The surface covered by this antibody Fv lay on a bacterial addiction module toxin of the HicA family. It took in the end of a helix, adjoining strands bearing charged side chains, and loops that exposed proline and valine. All structures and outcomes were computed rather than measured, each effect being inferred from a comparison of predicted interfaces.

Target sequence: MSGYTREVKAILLRHGCRMIRQGRGDHEIWESPVNGERFTVDGDIRSRHTANGTLKDAGLPKAF

Starting design: VH: EVQLVQSGAEVKKPGESLKISCKGSGYSFTDNNIGWVRQMPGKGLEWMGMIFLDFDFARYSPSFQGQVTISADKSITTAYLQWSSLKASDTAMYYCARQLFVPEEGDEQPWGQGTLVTVSS VL: DIVMTQTPLSSPVTLGQPASISCRSSQSFDFPGDRFRFSWLQQRPGQPPRLLIYKVSSRASGVPDRFSGSGAGTDFTLKISRVEAEDVGVYYCMQSLRGPFTFGGGTKVEIK

This is the structural model for those sequences.
Amino acid sequence: MSGYTREVKAILLRHGCRMIRQGRGDHEIWESPVNGERFTVDGDIRSRHTANGTLKDAGLPKAF
Amino acid sequence: EVQLVQSGAEVKKPGESLKISCKGSGYSFTDNNIGWVRQMPGKGLEWMGMIFLDFDFARYSPSFQGQVTISADKSITTAYLQWSSLKASDTAMYYCARQLFVPEEGDEQPWGQGTLVTVSS
Amino acid sequence: DIVMTQTPLSSPVTLGQPASISCRSSQSFDFPGDRFRFSWLQQRPGQPPRLLIYKVSSRASGVPDRFSGSGAGTDFTLKISRVEAEDVGVYYCMQSLRGPFTFGGGTKVEIK
């Protein structure tokens, strides 16, 4: 089973991002100190595109 | 036992280049972030920026963006701070530090011993 | 930029008496994870800074229990219950909530 969620969150946490609240459904609202932006993290990240998109939203390079 | 050891004091003239180093030991160098902090004579602490070693990716304070370069060489577990053209106003103590965003009990966040850089005519 | 304002600038203290240092942030630390983004540093004379308190109130390894941190929102406090000679130095608060990361101006603790 491909699944990116755990690794994406590990990368986000290592780079100072944090969950600030639970969002609607199974996704969470996070904030990045890298770019000062808030962004959504899906509870189940299944594709490389979504994984890298989440990192981009955090101001981070692609990892997948 | 985590340690950061910095290169020795430097005496330079305006316009000269300089690269100072911060060598890490006692942990996985690539799993951590190294920050650089300036302390001007008799002044407080200023965050200059940091390098995210897993991406080999530096972020800078706006005040230092374009003024210095932060880099690393993972093969020798060393981070660097460098200037292409020093100014007298660069005279300061420079510290490196391990910066963790989600520290847990037992995590060490050491500071290097500092590198004194003196820039004078 | 987030401004961290420390008071007092200088805290001369009789040996064995308490000291209290305040740090006020221009940005509120409103969420549970924000506590990871506030710390205190100690810089003894002639030495590099060292981490003293992380996560607002957690003592770093090797830090005596006479040091305690507290706070929420915009207001944070470092207390030394009984000042000892080795506690002389400058204390800084630090935020890593939002880049650029910033320090307070420092509070000098000294024995009078």

Residues are numbered sequentially along each chain, without an antibody numbering scheme, and those of the binder are marked heavy or light. In the starting design, CDR-H2 lay against target H15, V34 and P61, CDR-H3 covered the helix end around target L13 and G16, and the light chain met target R18, I20, E31 and P33. Each mutant was made from, and compared with, the best design so far, termed the incumbent.

## Mutant 1: heavy N33R and F55W, light D34E

Heavy N33R replaced a residue that grazed target R14, heavy F55W enlarged a ring resting on target I11, H15, P61 and A63, and light D34E lengthened an acid paired with target R18. For this mutant, binding was predicted to be worse, and the starting design was kept. No reliable pose emerged. The larger side chains may have crowded the interface, but their effects could not be separated.

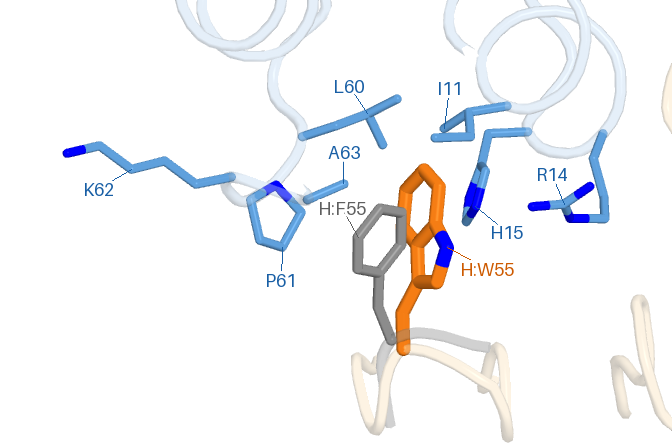
Heavy F55W is laid onto the earlier pose, with the old side chain in gray, the new one in orange, and target residues including I11, H15, P61 and A63 in blue. Throughout, dashed lines are the polar contacts of just the one model drawn; the text goes by what most predictions agree on, which may be fewer bonds.

## Mutant 2: heavy F55I, light G33L and R37L

Heavy F55I removed the same ring and was combined with light G33L, at a glycine that only brushed target R18, and light R37L. That arginine had hydrogen-bonded to the backbone of target G16 while lying near the like charge of target R18. When these changes were tried, modelled binding rose, and all three were carried forward.

The pose shifted: heavy I55 rested on target P61, light L33 reached target L13, light L37 grazed target R18, and heavy D54 lost its salt bridge to target R14. New hydrophobic contact and relief of charge repulsion may both have helped, although no single change could be credited.

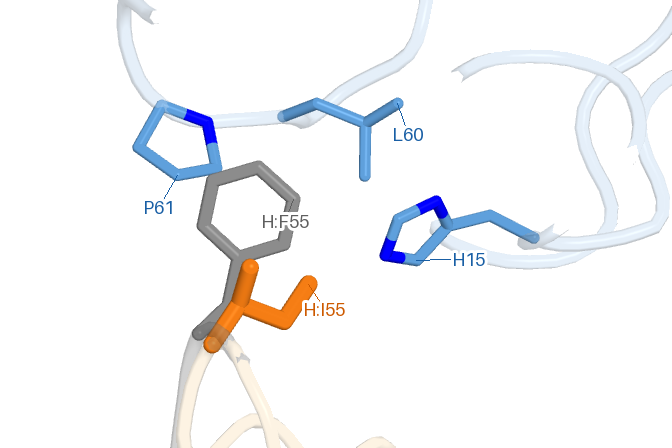
Heavy F55I is shown with target H15, L60 and P61, the old binder laid onto the new pose.

## Mutant 3: heavy N32D

Heavy N32D put a charge on a CDR-H1 residue that had no persistent contact with the target. Its predicted binding was probably indistinguishable from the incumbent's, and it was not adopted. The aspartate likewise found no partner, which presumably explained the tolerance.

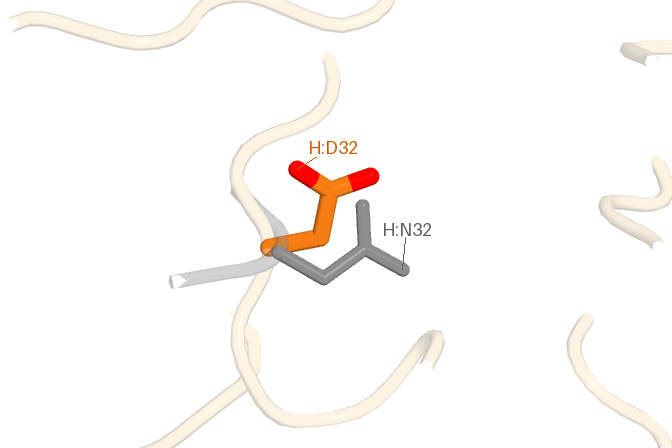
Heavy N32D is shown with no target residue near enough to be drawn.

## Mutant 4: heavy D54S, R59T and F101S

Heavy D54S altered a hydrogen-bond partner of target H15, heavy R59T shortened a side chain bonded to the backbone of target P33, and heavy F101S removed a ring lying across target R14, H15 and G16. The binder carrying these changes fell far short of the incumbent in predicted binding and was discarded. It could not be placed with confidence. Small polar residues probably left too much of the site uncovered, though the share of each was unknown.

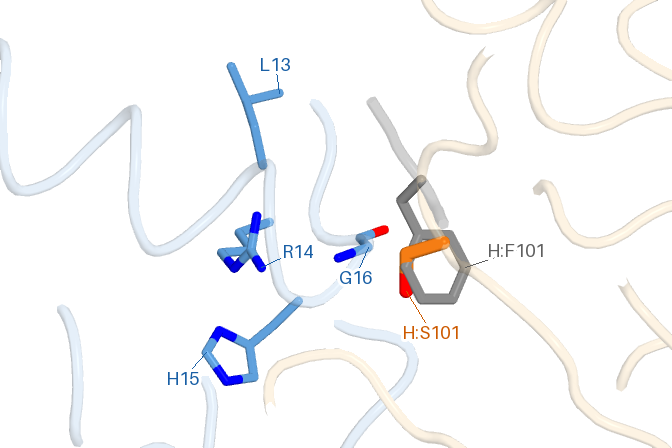
Heavy F101S is shown beside target L13, R14, H15 and G16.

## Mutant 5: light L97D

Light L97D replaced a CDR-L3 leucine that lay against target R18 and made a backbone hydrogen bond to it. Set against the incumbent, the mutant ranked about equally for predicted binding, and leucine stayed. The aspartate formed a salt bridge with the same arginine, a gain perhaps offset by lost packing and the cost of desolvating the charges.

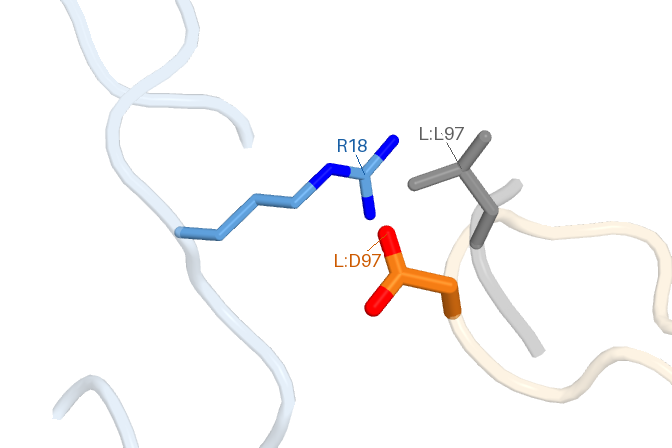
Light L97D is shown with target R18.

## Mutant 6: heavy R59M

Heavy R59M removed the charge from a residue that touched target P33 and hydrogen-bonded to its backbone. For this mutant, the interface was predicted to bind much as before, and the incumbent stood. In a shifted pose, methionine lay on target V34 and heavy D54 regained its salt bridge to target R14, while light L33 left target L13. Gains and losses appeared to cancel.

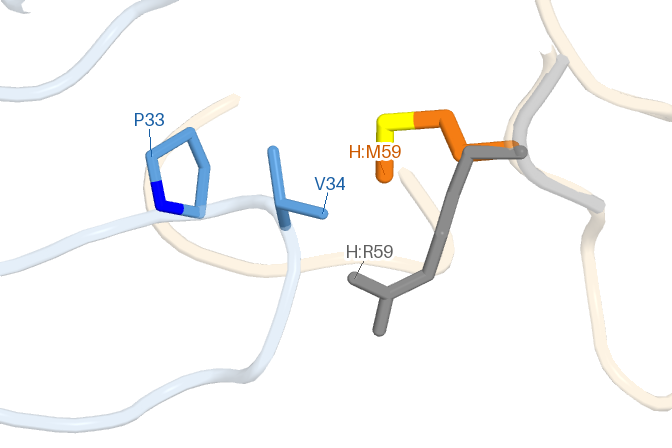
Heavy R59M is shown with target P33 and V34, the old binder laid onto the new pose.

## Mutant 7: heavy F57V

Heavy F57V exchanged a CDR-H2 ring resting on target V34 for a small branched side chain. With this change, modelled binding rose sharply, and the mutant became the incumbent.

Valine itself scarcely reached target V34, but contacts appeared elsewhere: heavy F52 met target P33, heavy R59 met target V34, and light R98 met target I20. The bulky ring had plausibly kept other residues from settling against the target.

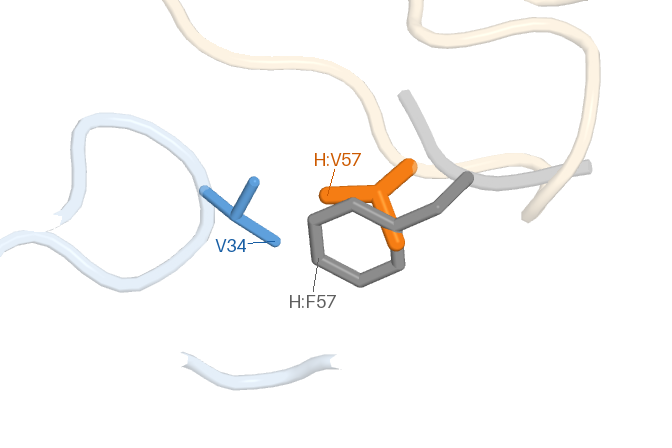
Heavy F57V is shown next to target V34.

## Mutant 8: heavy I55P

Heavy I55P placed proline where isoleucine now lay against target V34 and P61. Predicted binding was probably far looser than the incumbent's, and the change was rejected. No dependable pose was obtained. Proline restricts the backbone and lacks an amide hydrogen, so it may have distorted CDR-H2 as well as removing hydrophobic contact.

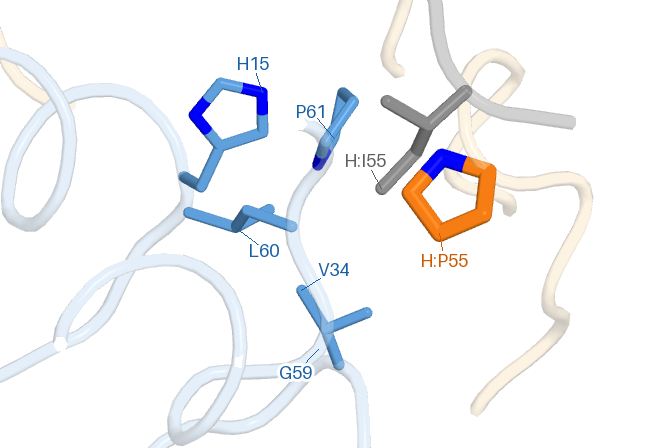
Heavy I55P is shown among target H15, V34, G59, L60 and P61.

## Mutant 9: heavy F101I

Heavy F101I replaced the CDR-H3 residue that covered target R14, H15 and G16 and made a backbone hydrogen bond to target R18. This binder greatly underperformed the incumbent in computed binding and was dropped. Its pose was uncertain, but hydrophobicity alone seemed insufficient here. A flat ring can probably lie across the helix end in a way that a branched chain cannot.

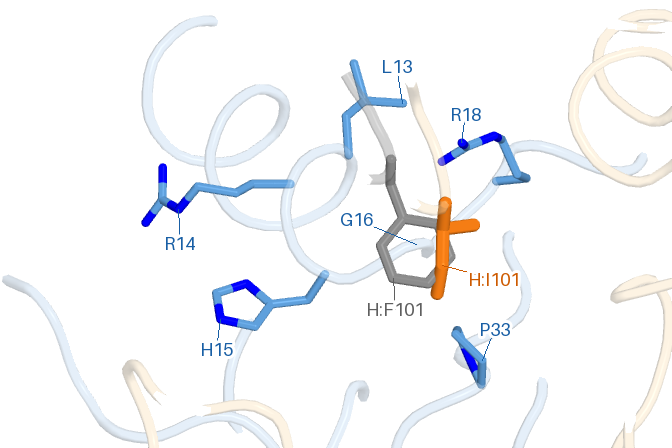
Heavy F101I is shown with target L13, R14, H15, G16, R18 and P33.

## Mutant 10: light D34G

Light D34G removed a CDR-L1 side chain that by this stage only skimmed target R18. Compared with the incumbent, the mutant ranked far lower for predicted binding, and aspartate was retained.

Glycine made no lasting contact. Light F31 lost target M19, and light R98 left target I20 while gaining a salt bridge to target E31. These differences did not fully explain so large a loss, which may have reflected a more flexible loop or the removal of negative charge near target R18.

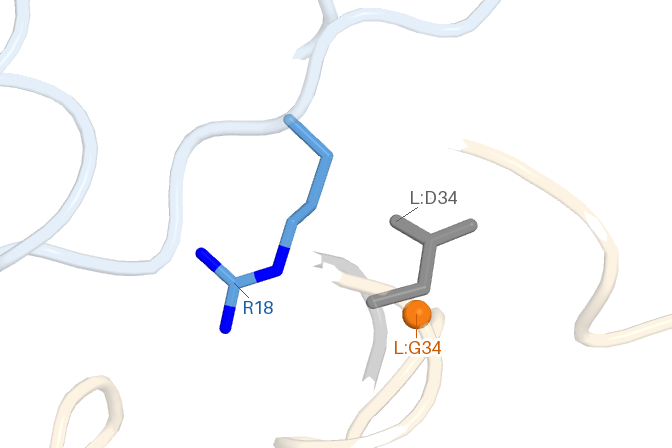
Light D34G is shown near target R18.

## Mutant 11: heavy F52W

Heavy F52W enlarged a CDR-H2 ring in contact with target H15, P33 and V34. For this mutant, the interface was predicted to bind better, and it became the incumbent.

Tryptophan kept those contacts and added a hydrogen bond to the backbone of target H15. Heavy R59 also bonded to the backbone of target V34, and light L97 took over from heavy F101 in bonding to target R18. The indole probably suited this site by offering a broad nonpolar face together with a hydrogen-bond donor.

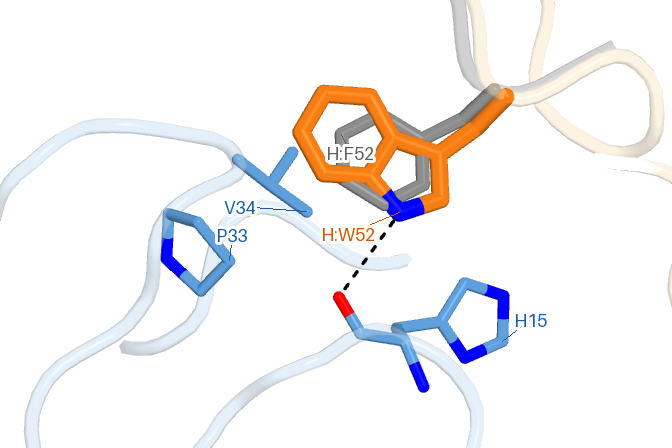
Heavy F52W is shown with target H15, P33 and V34.

## Mutant 12: light R98E

Light R98E reversed the charge of a CDR-L3 residue that paired with target E31 but also lay near the positive target R18 and R38. On this reversal, modelled binding dropped, and arginine was kept. Glutamate sat close to target E31, and the likely repulsion apparently outweighed a restored salt bridge between heavy D54 and target R14.

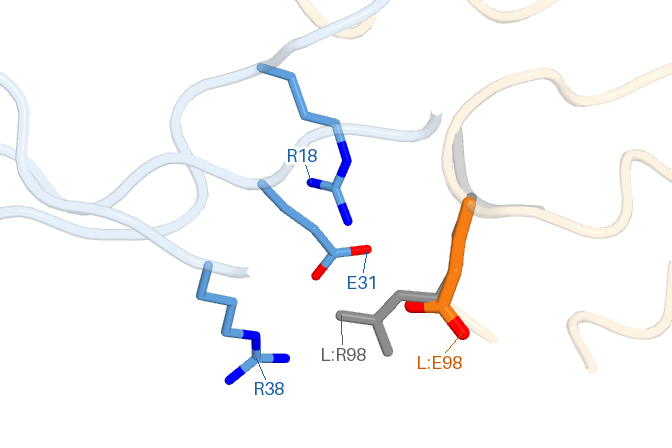
Light R98E is shown with target R18, E31 and R38.

## Mutant 13: heavy D31E

Heavy D31E lengthened a CDR-H1 acid in marginal contact with target R14. Expected binding was probably no different from the incumbent's, and the change was set aside. Despite its longer reach, glutamate did not engage the target steadily, suggesting that the original contact had mattered little.

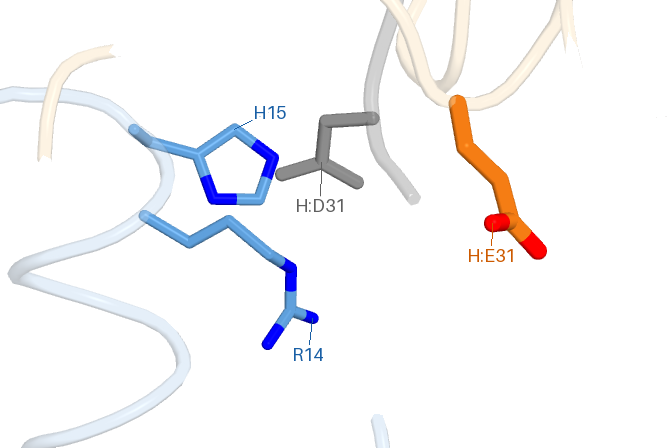
Heavy D31E is shown near target R14 and H15.

## Mutant 14: heavy W52Y

Heavy W52Y replaced the indole that covered target H15, P33 and V34 and bonded to the backbone of target H15. The binder carrying tyrosine trailed the incumbent by a wide margin in predicted binding, so tryptophan remained.

Tyrosine preserved the hydrogen bond and the packing against target H15 and V34, but lost target P33, which both phenylalanine and tryptophan had reached. The hydrogen bond thus seemed insufficient without the fit against that proline, and accommodating a hydroxyl may have carried a further cost.

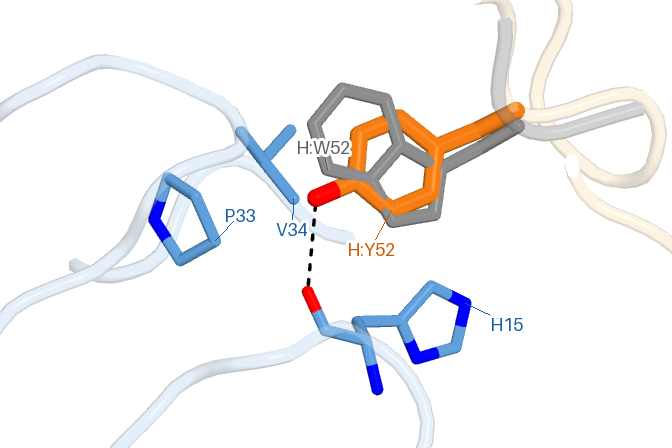
Heavy W52Y is shown beside target H15, P33 and V34.

## Mutant 15: light R98Q

Light R98Q neutralized the arginine that paired with target E31 near target R18 and R38. Benchmarked against the incumbent, the mutant ranked about level for predicted binding and was not taken forward. Glutamine only brushed target R18 and E31. Attraction and repulsion had probably been removed together, whereas glutamate had introduced a repulsion of its own.

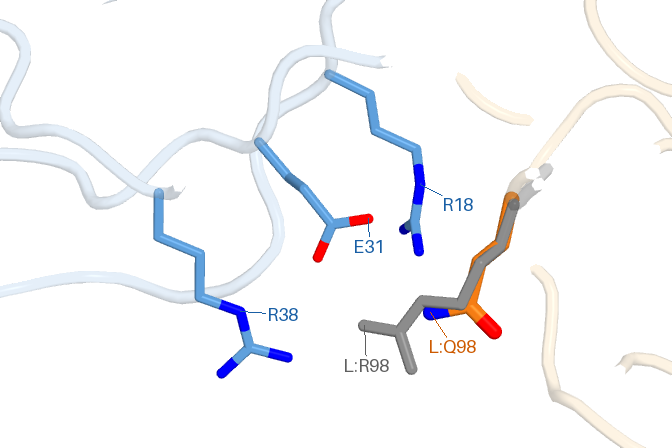
Light R98Q is shown among target R18, E31 and R38.

## Mutant 16: heavy V57I

Heavy V57I added a carbon to a side chain that scarcely reached target V34. For this mutant, binding was predicted to be essentially unchanged, and valine stayed. Isoleucine made fuller contact with target V34 without evident benefit, suggesting that avoiding a bulky ring mattered more here than direct packing.

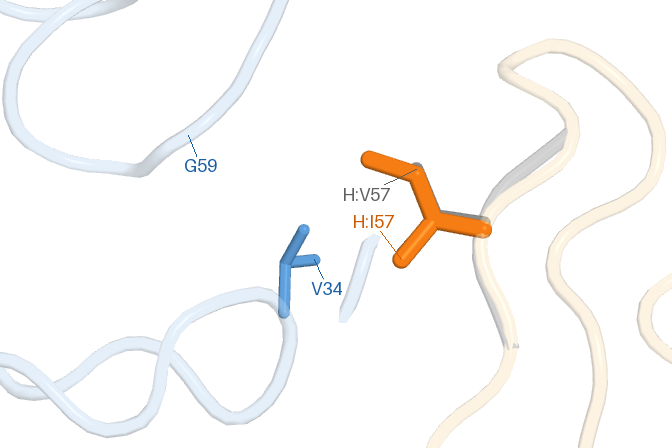
Heavy V57I is shown with target V34 and G59.

## Mutant 17: heavy D31H

Heavy D31H substituted an imidazole for the acid that grazed target R14. With histidine in place, modelled binding held steady, and the incumbent was retained. Like glutamate, histidine made no stable contact, consistent with a position at the margin of the interface.

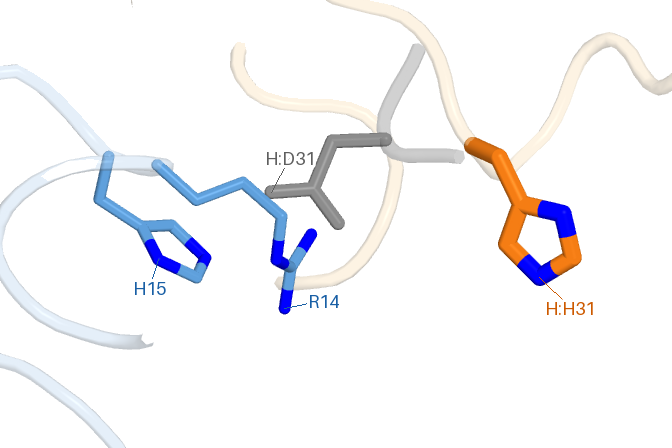
Heavy D31H is shown near target R14 and H15.

## The resulting design and the target's preferences

The best design overall was mutant 11, which carried heavy F52W, F55I and F57V with light G33L and R37L. It ranked far above the starting design in predicted binding, and its interface was modelled with confidence.

Final design: VH: EVQLVQSGAEVKKPGESLKISCKGSGYSFTDNNIGWVRQMPGKGLEWMGMIWLDIDVARYSPSFQGQVTISADKSITTAYLQWSSLKASDTAMYYCARQLFVPEEGDEQPWGQGTLVTVSS VL: DIVMTQTPLSSPVTLGQPASISCRSSQSFDFPLDRFLFSWLQQRPGQPPRLLIYKVSSRASGVPDRFSGSGAGTDFTLKISRVEAEDVGVYYCMQSLRGPFTFGGGTKVEIK

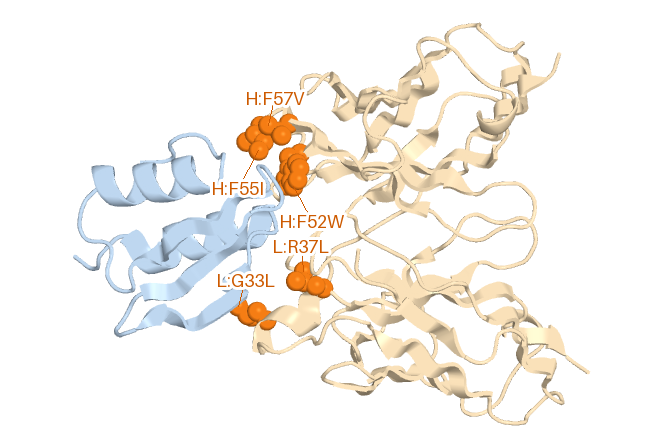
The whole final complex is shown with the target in pale blue, the binder in pale orange, and the side chains that differ from the start as orange spheres.

The predictions favored an interface carried by aromatic residues at the end of the target helix. Tryptophan at heavy 52 spanned target H15, P33 and V34 while bonding to the backbone, and phenylalanine at heavy 101 covered target R14, H15 and G16. Beside them, the preference was for a compact branched residue, valine or isoleucine, at heavy 57. Isoleucine at heavy 55 and leucines at light 33 and 37 were favored as a group. Aspartate was best retained at light 34 despite its slight contact, and heavy D54 supplied a hydrogen bond to target H15, although it was never changed alone.

Heavy 31, 32 and 59 and light 97 tolerated the single changes tried, and light 98 accepted arginine or glutamine, so an extra salt bridge was no assurance of better predicted binding. The predictions disfavored tyrosine at heavy 52, proline at heavy 55, phenylalanine at heavy 57, loss of the ring at heavy 101, glycine at light 34, and an acid at light 98 facing target E31.